# Designing a nanobody against YjbR

The target is the YjbR protein from Actinomycetes.

Target sequence: MSATGDDVRAYALSLAETSEQFAWGMPIFRVAGKLFLTLPENETSMAVRCPAVDRDELVVAEPEKFWIAAHEANNPWVRVRLAALDDRDELEAIVLDSWRQAAPRHLLDDAE

Starting nanobody (both chains are numbered sequentially): EVQLVESGGGLVQAGGSLRLSCVASGITISDSPMAWYRQPPGNERDWVATIFRDRTGYADSVKGRFTVSRDNAKNTLYLQMNSLEPEDTATYYCWDNSNRIWGQGTLVTVSS

In silico complex, binder last:
Amino acid sequence: MSATGDDVRAYALSLAETSEQFAWGMPIFRVAGKLFLTLPENETSMAVRCPAVDRDELVVAEPEKFWIAAHEANNPWVRVRLAALDDRDELEAIVLDSWRQAAPRHLLDDAE
Amino acid sequence: EVQLVESGGGLVQAGGSLRLSCVASGITISDSPMAWYRQPPGNERDWVATIFRDRTGYADSVKGRFTVSRDNAKNTLYLQMNSLEPEDTATYYCWDNSNRIWGQGTLVTVSS
């Protein structure tokens, strides 16, 4: 699919206690106040939480979808090119995984 | 200023071997995932191989035949290509994942 920032926004805002704000020249998303997603580059990409070990594997296996932004090599975030995503399920899985890393326990306990 | 300069392309017979080099300046290649792509004449650019830290990844079409490596002291990325086939004919590009910069390419032609 050729996913867009609107696709990301629609799914992210469907998640509990999630809000959108504008900061650093771009839309950003927080769950219960904690940042888990940004839409840089005029909403053609997103930055999401990803443990560094998992991120390094993703960028090596699928560099057309994932990259490590300059100065973020030691941060647990990965950049995602939205147009390279295969389908909506992939988009939603990536966004949800990031949300779960930032979400407070009471939201995770309900989902478990 | 970041620059990537590929070399080592040429004409080779099927079954032969070739080693490509990509010399980087303006960055330290060990800090970024580095990849090789190739573009057959009249076609899209296809991913070939990526190296980052102690990890490597390969497209299925080249696994077991190609090896990506680097020499950090020379700030140089390599692609060792063995058992070359005519379908490997392409312009090969070096890619800096973190800075999202391409080299100018080096042509590999594999003849029967």

The structures and binding changes described here are a computational model's predictions, and none has been observed in an experiment.

## The CDR3 and CDR1 loops

The binder's R100, in CDR3, forms a salt bridge with target E41 and rests against W67. Is R100->K likely to harm binding? No, it is predicted to be neutral, so the starting design remains the current lead. Lysine keeps both contacts, presumably because it is also long and positive. Elsewhere, binder R53 gains a hydrogen bond to the backbone of target A73.

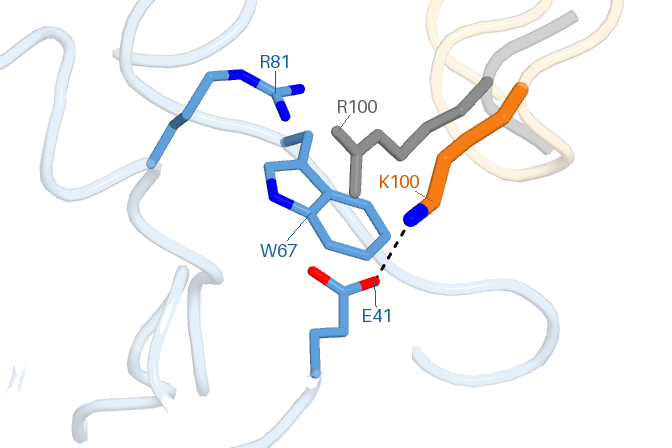
R100->K beside target E41, W67 and R81, with the old side chain gray, the new one orange and target residues blue. Only one of the repeated predictions is pictured each time, with dashes for its possible hydrogen bonds; the text counts only contacts that most of the models share.

Binder S98 hydrogen-bonds to the backbone of target I68. How does S98->G compare with the current lead in predicted affinity? It falls short and is dropped. The model cannot place this variant reliably, so its contacts are unknown. Glycine has no hydroxyl and makes loops more flexible, and either could unsettle the bond to I68.

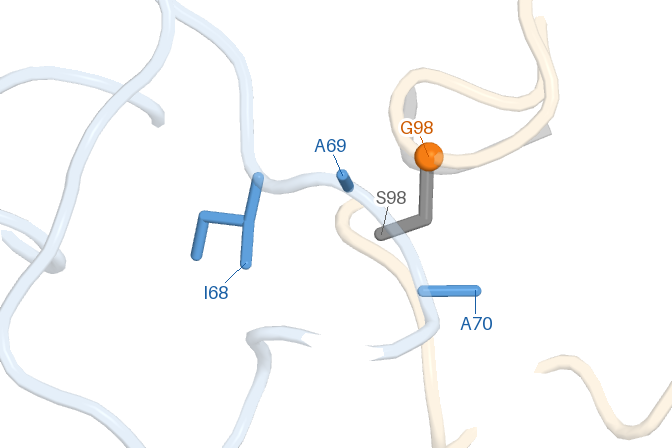
S98->G with target I68, A69 and A70.

Next door, binder N97 hydrogen-bonds to the backbone of target F66 and I68 and lies against W67. Is N97->I predicted to strengthen or weaken binding? To weaken it greatly, leaving no trustworthy binding position. Asparagine's amide can both donate and accept hydrogen bonds, which suits exposed backbone, whereas isoleucine's side chain does neither.

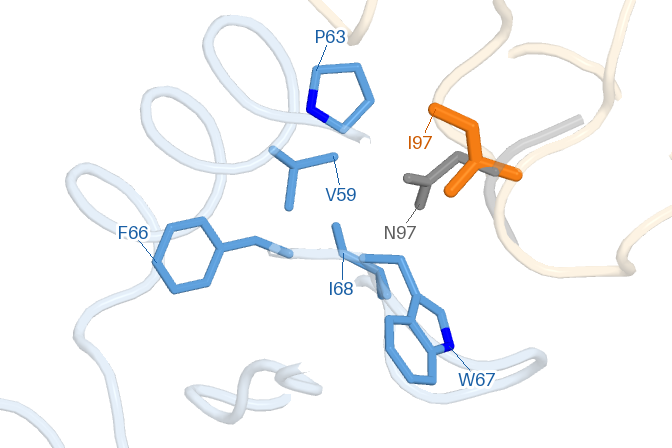
N97->I with target V59, P63, F66, W67 and I68.

In CDR1, binder P33 sits against target V59 and I68. Would P33->R help or hurt the interaction? It is predicted to hurt badly, and the arrangement of the complex becomes uncertain. A compact, rigid ring probably fits this hydrophobic patch better than a long, charged chain.

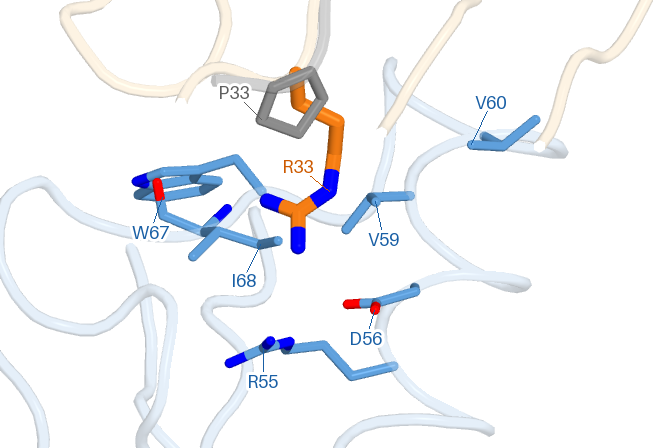
P33->R laid onto the earlier design's pose, with target R55, D56, V59, V60, W67 and I68.

N97->W puts a large aromatic ring where the binder meets target F66, W67 and I68. Would you keep it or drop it? Drop it, since predicted binding suffers severely. No dependable structure emerges, but tryptophan is probably too bulky to reproduce the amide's bonds to the backbone.

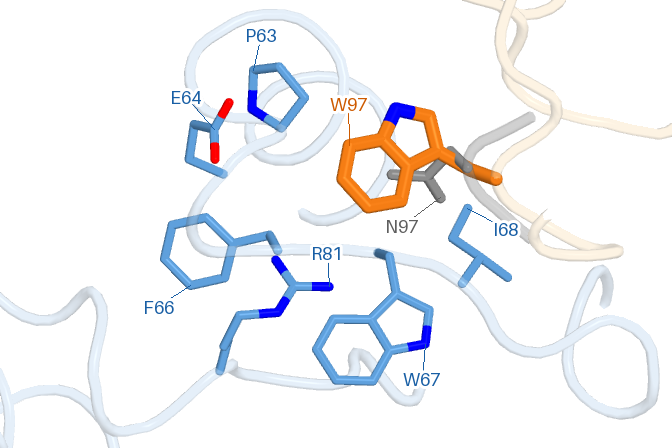
N97->W with target P63, E64, F66, W67, I68 and R81.

N97->D keeps the shape of the residue that bonds to the target's F66 and I68 backbone, but adds a negative charge. Is the predicted binding stronger, weaker or unchanged? Much weaker, again without a reliable placement. Aspartate's side chain cannot donate a hydrogen bond and may repel backbone carbonyls, so shape alone seems insufficient.

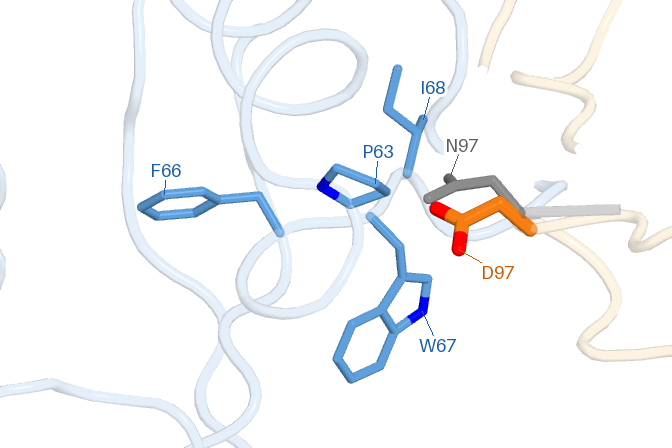
N97->D with target P63, F66, W67 and I68.

N97->V offers that same stretch of target, F66 to I68, a small hydrophobic side chain. Is it likely to be harmful? Yes, the predicted loss is large, and the docking is uncertain. Valine adds little bulk, which suggests that the missing amide is the shared problem. The starting design is still the current lead.

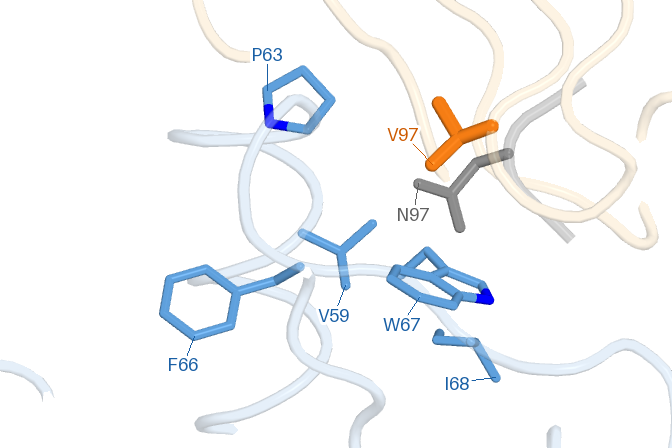
N97->V with target V59, P63, F66, W67 and I68.

## CDR2, alone and alongside CDR3

Binder G57, in CDR2, only grazes target V60. How does G57->P compare with the current lead? Its predicted affinity matches closely, and the edit is not carried forward.

Proline makes no lasting contact, but the interface shifts. Binder W47 moves from target P63 to V60, binder Y37 reaches P63, and binder P33 loses target V59. The salt bridge to target D56 passes from binder R53 to binder R55. These gains and losses may cancel.

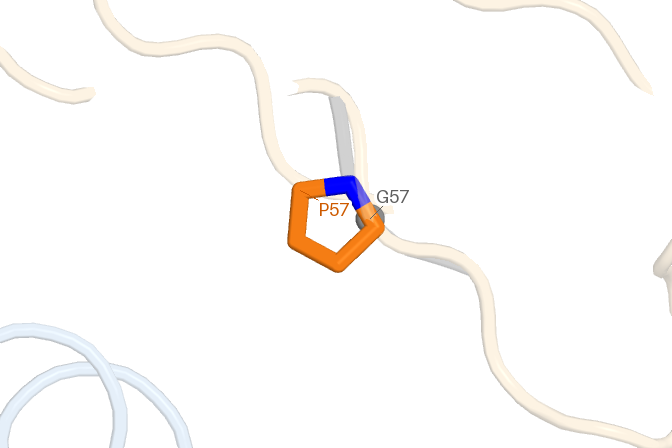
G57->P with the old binder laid onto the new pose and no target residue close enough to be drawn.

Binder R53, in CDR2, forms a salt bridge with target D56 and a hydrogen bond with N74, though it lies near the target's positive R55. Binder S98 bonds to the I68 backbone. Is R53->M/S98->L predicted to strengthen or weaken binding? To weaken it sharply, with no clear placement. Both edits trade polar groups for hydrocarbon-rich ones, and their effects cannot be separated.

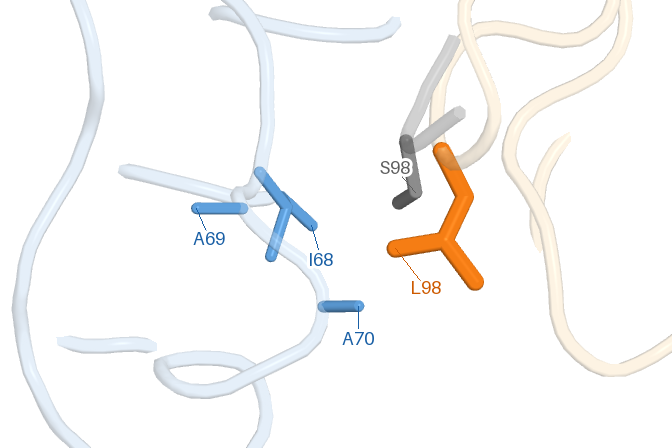
The S98->L edit with target I68, A69 and A70.

R53->V/N97->Y changes the binder's partner for target D56 and N74 together with its link to the F66 and I68 backbone. Would it help or hurt? It is predicted to hurt greatly, and the contacts cannot be read reliably. Losing the amide could be enough, judging by earlier rounds, but valine's share is unknown.

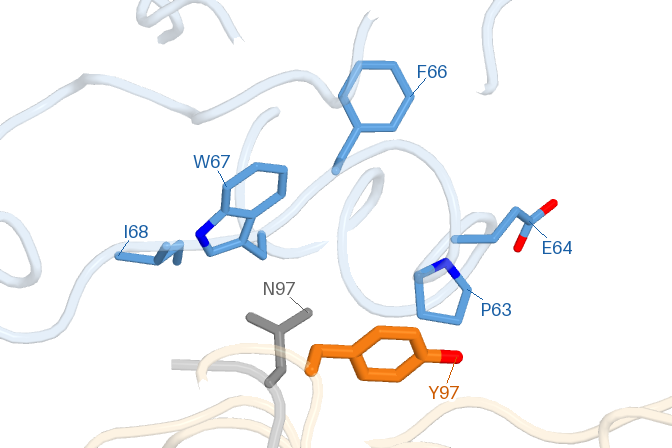
The N97->Y edit with target P63, E64, F66, W67 and I68.

The binder's own R55, in CDR2, lies along target D56, E57 and V60 and forms a salt bridge with E57. Would you keep R55->Q/S98->R, which also replaces the serine bonded to target I68? Drop it, as predicted binding falls steeply and the model finds no convincing fit. Arginine may crowd the serine's site, although this pair cannot show which edit is responsible.

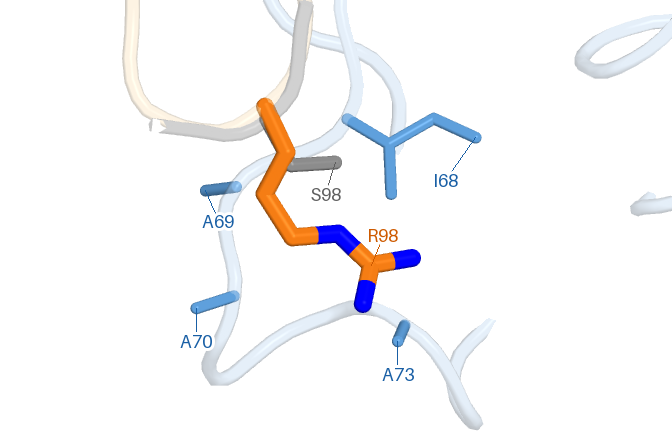
The S98->R edit with target I68, A69, A70 and A73.

N97->H/S98->M replaces both CDR3 residues that bond to the target backbone at F66 and I68. Does the prediction come out stronger, weaker or unchanged? Far weaker, with the binding position unresolved. Together, the larger side chains probably disrupt the loop's close approach to that backbone.

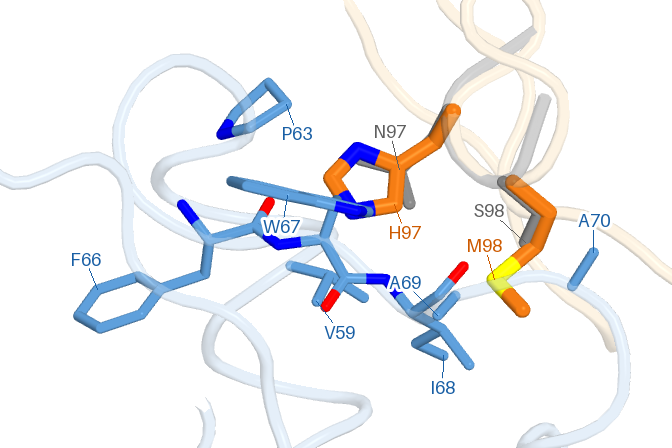
N97->H/S98->M laid onto the earlier design's pose, with target V59, P63, F66, W67, I68, A69 and A70.

Binder F52 rests on target D56 and I68, beside the binder's R53 and its bonds to D56 and N74. Is F52->Y/R53->K likely to be harmful? No, it is predicted to be beneficial, and it becomes the current lead.

Tyrosine keeps the ring contacts. Lysine preserves the salt bridge and now also lies against D56, though it lacks the N74 bond and remains near target R55. Retaining an aromatic ring and a positive charge may allow a snugger fit, but neither edit can take the credit alone.

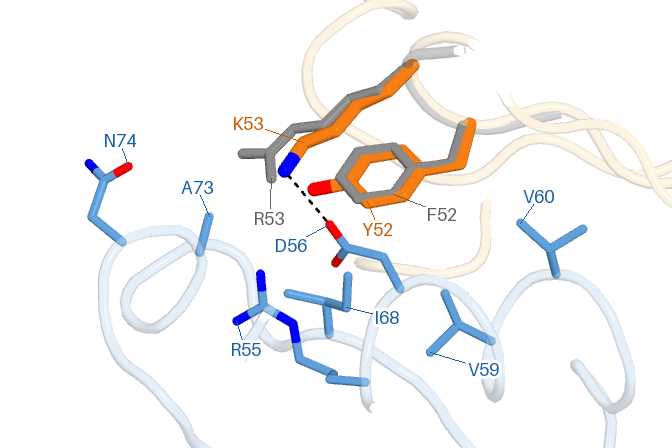
F52->Y/R53->K with target R55, D56, V59, V60, I68, A73 and N74.

R55->L replaces the binder arginine that touches target D56, E57 and V60 and pairs with E57's charge. How does it compare with the current lead? It outperforms it in predicted affinity and takes its place. Leucine gives up the salt bridge yet still touches the same residues. Exposed salt bridges often contribute little, and covering V60 and the neighbouring helix surface with a hydrophobic group may be worth more.

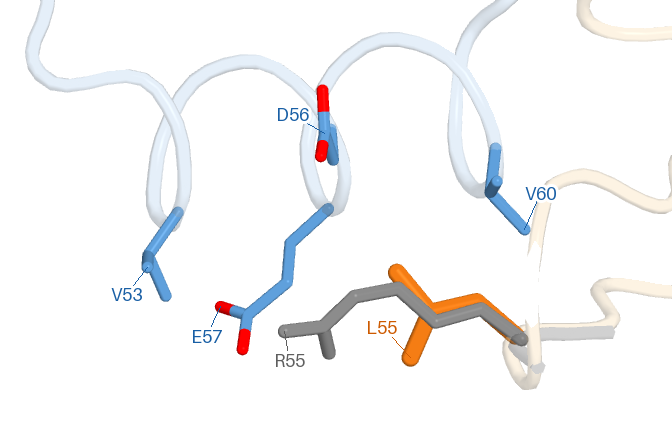
R55->L with target V53, D56, E57 and V60.

## Across the three loops

P33->I puts a branched hydrophobic residue where the binder's proline meets target V59 and I68. Is it predicted to strengthen or weaken binding? To weaken it greatly, so it is discarded.

Isoleucine still touches V59 and I68. However, binder N97 and S98 lose their bonds to the I68 backbone, and N97 parts from target W67. As with arginine here, a larger residue seems not to fit, and it may hold CDR3 away from the target.

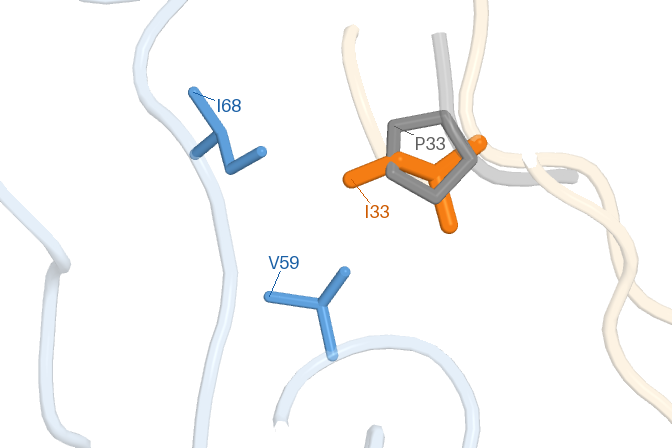
P33->I with target V59 and I68.

Binder L55 covers target D56, E57 and V60. Would L55->I help or hurt? Neither, really, according to the prediction, so leucine stays. Isoleucine keeps D56 and V60 but no longer reaches E57, suggesting that hydrophobic cover matters more than the exact branching.

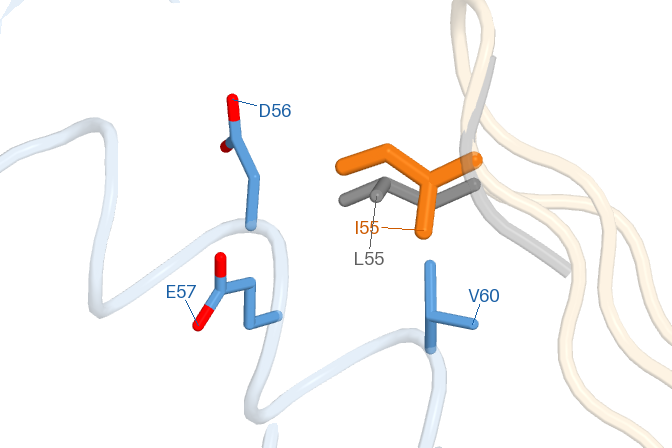
L55->I with target D56, E57 and V60.

Binder K53 pairs with target D56 close to target R55, while binder S98 bonds to the I68 backbone. Would you keep or drop K53->Y/S98->A? Drop it, because predicted binding suffers heavily. Tyrosine finds no stable contact, and alanine merely touches target A70. Both the salt bridge and the backbone bond are gone, and either loss could matter.

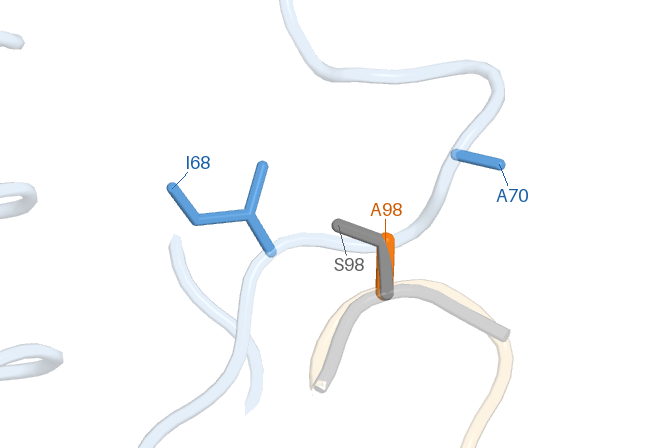
The S98->A edit with target I68 and A70.

N97->H now comes alone, replacing the binder amide that bonds to target F66 and I68 beside W67. Is the predicted result stronger, weaker or unchanged? Much weaker, and the current lead stands. Histidine leans on target P63 instead, and a new hydrogen bond from binder Y37 to target E64 does not compensate. Although polar, the ring apparently cannot match the amide's geometry.

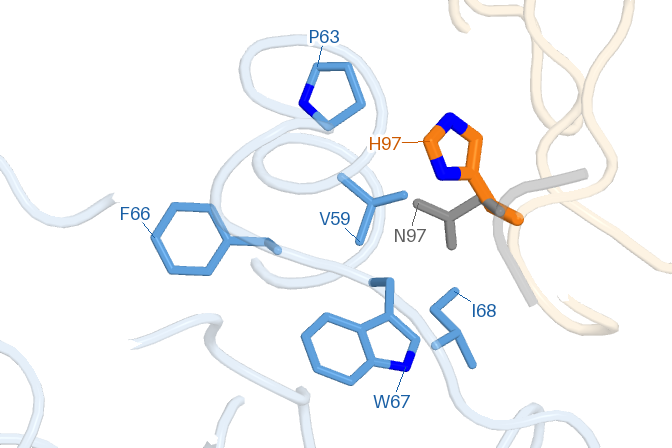
N97->H with target V59, P63, F66, W67 and I68.

In the current lead, binder R100 pairs with target E41 and touches W67, but also sits near the positive R81. Is R100->N likely to be harmful? No, it is predicted to improve binding, and it is carried forward.

Asparagine makes no persistent contact, while binder W95 settles against target P63. Removing the charge may relieve repulsion from R81, and the shorter side chain may let CDR3 sit more comfortably. That would also fit the neutral result for lysine, which stays long and positive.

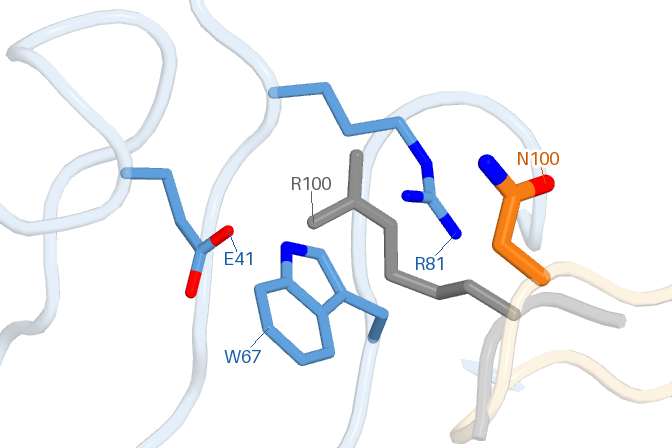
R100->N with target E41, W67 and R81.

## The whole interface

The best design overall carries F52->Y/R53->K/R55->L/R100->N. It is predicted to bind far better than the starting nanobody, and the model is confident in its interface.

Final sequence: EVQLVESGGGLVQAGGSLRLSCVASGITISDSPMAWYRQPPGNERDWVATIYKDLTGYADSVKGRFTVSRDNAKNTLYLQMNSLEPEDTATYYCWDNSNNIWGQGTLVTVSS

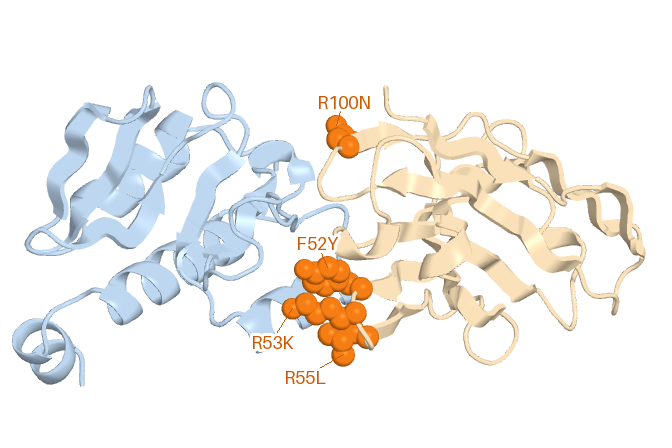
The whole final complex, with the target pale blue, the binder pale orange and side chains that differ from the start as orange spheres.

The predictions favor a binder that hydrogen-bonds to the target's exposed loop backbone. Binder N97 does this at P63, F66 and I68 in the final design, and every variant lacking it fares much worse. Serine is favored at binder position 98, though only glycine was tried there alone. The compact P33 against target V59 and I68 appears to leave room for these bonds.

Along the target's helix, the predictions favor an aromatic ring at binder position 52 against D56 and I68, a positive charge at 53 for D56, and leucine or isoleucine at 55 over V60. Binder Y37, W47, T50 and W95 complete the modelled interface around target V60, A61, P63, E64 and R81, but were never edited.

The computed results argue against replacing N97, enlarging P33 or putting glycine at 98. They also favor a short, neutral residue over a positive one at binder position 100, near target R81. A salt bridge is not automatically worth keeping on this target, since predicted binding improves when the one to E57 or the one to E41 is given up.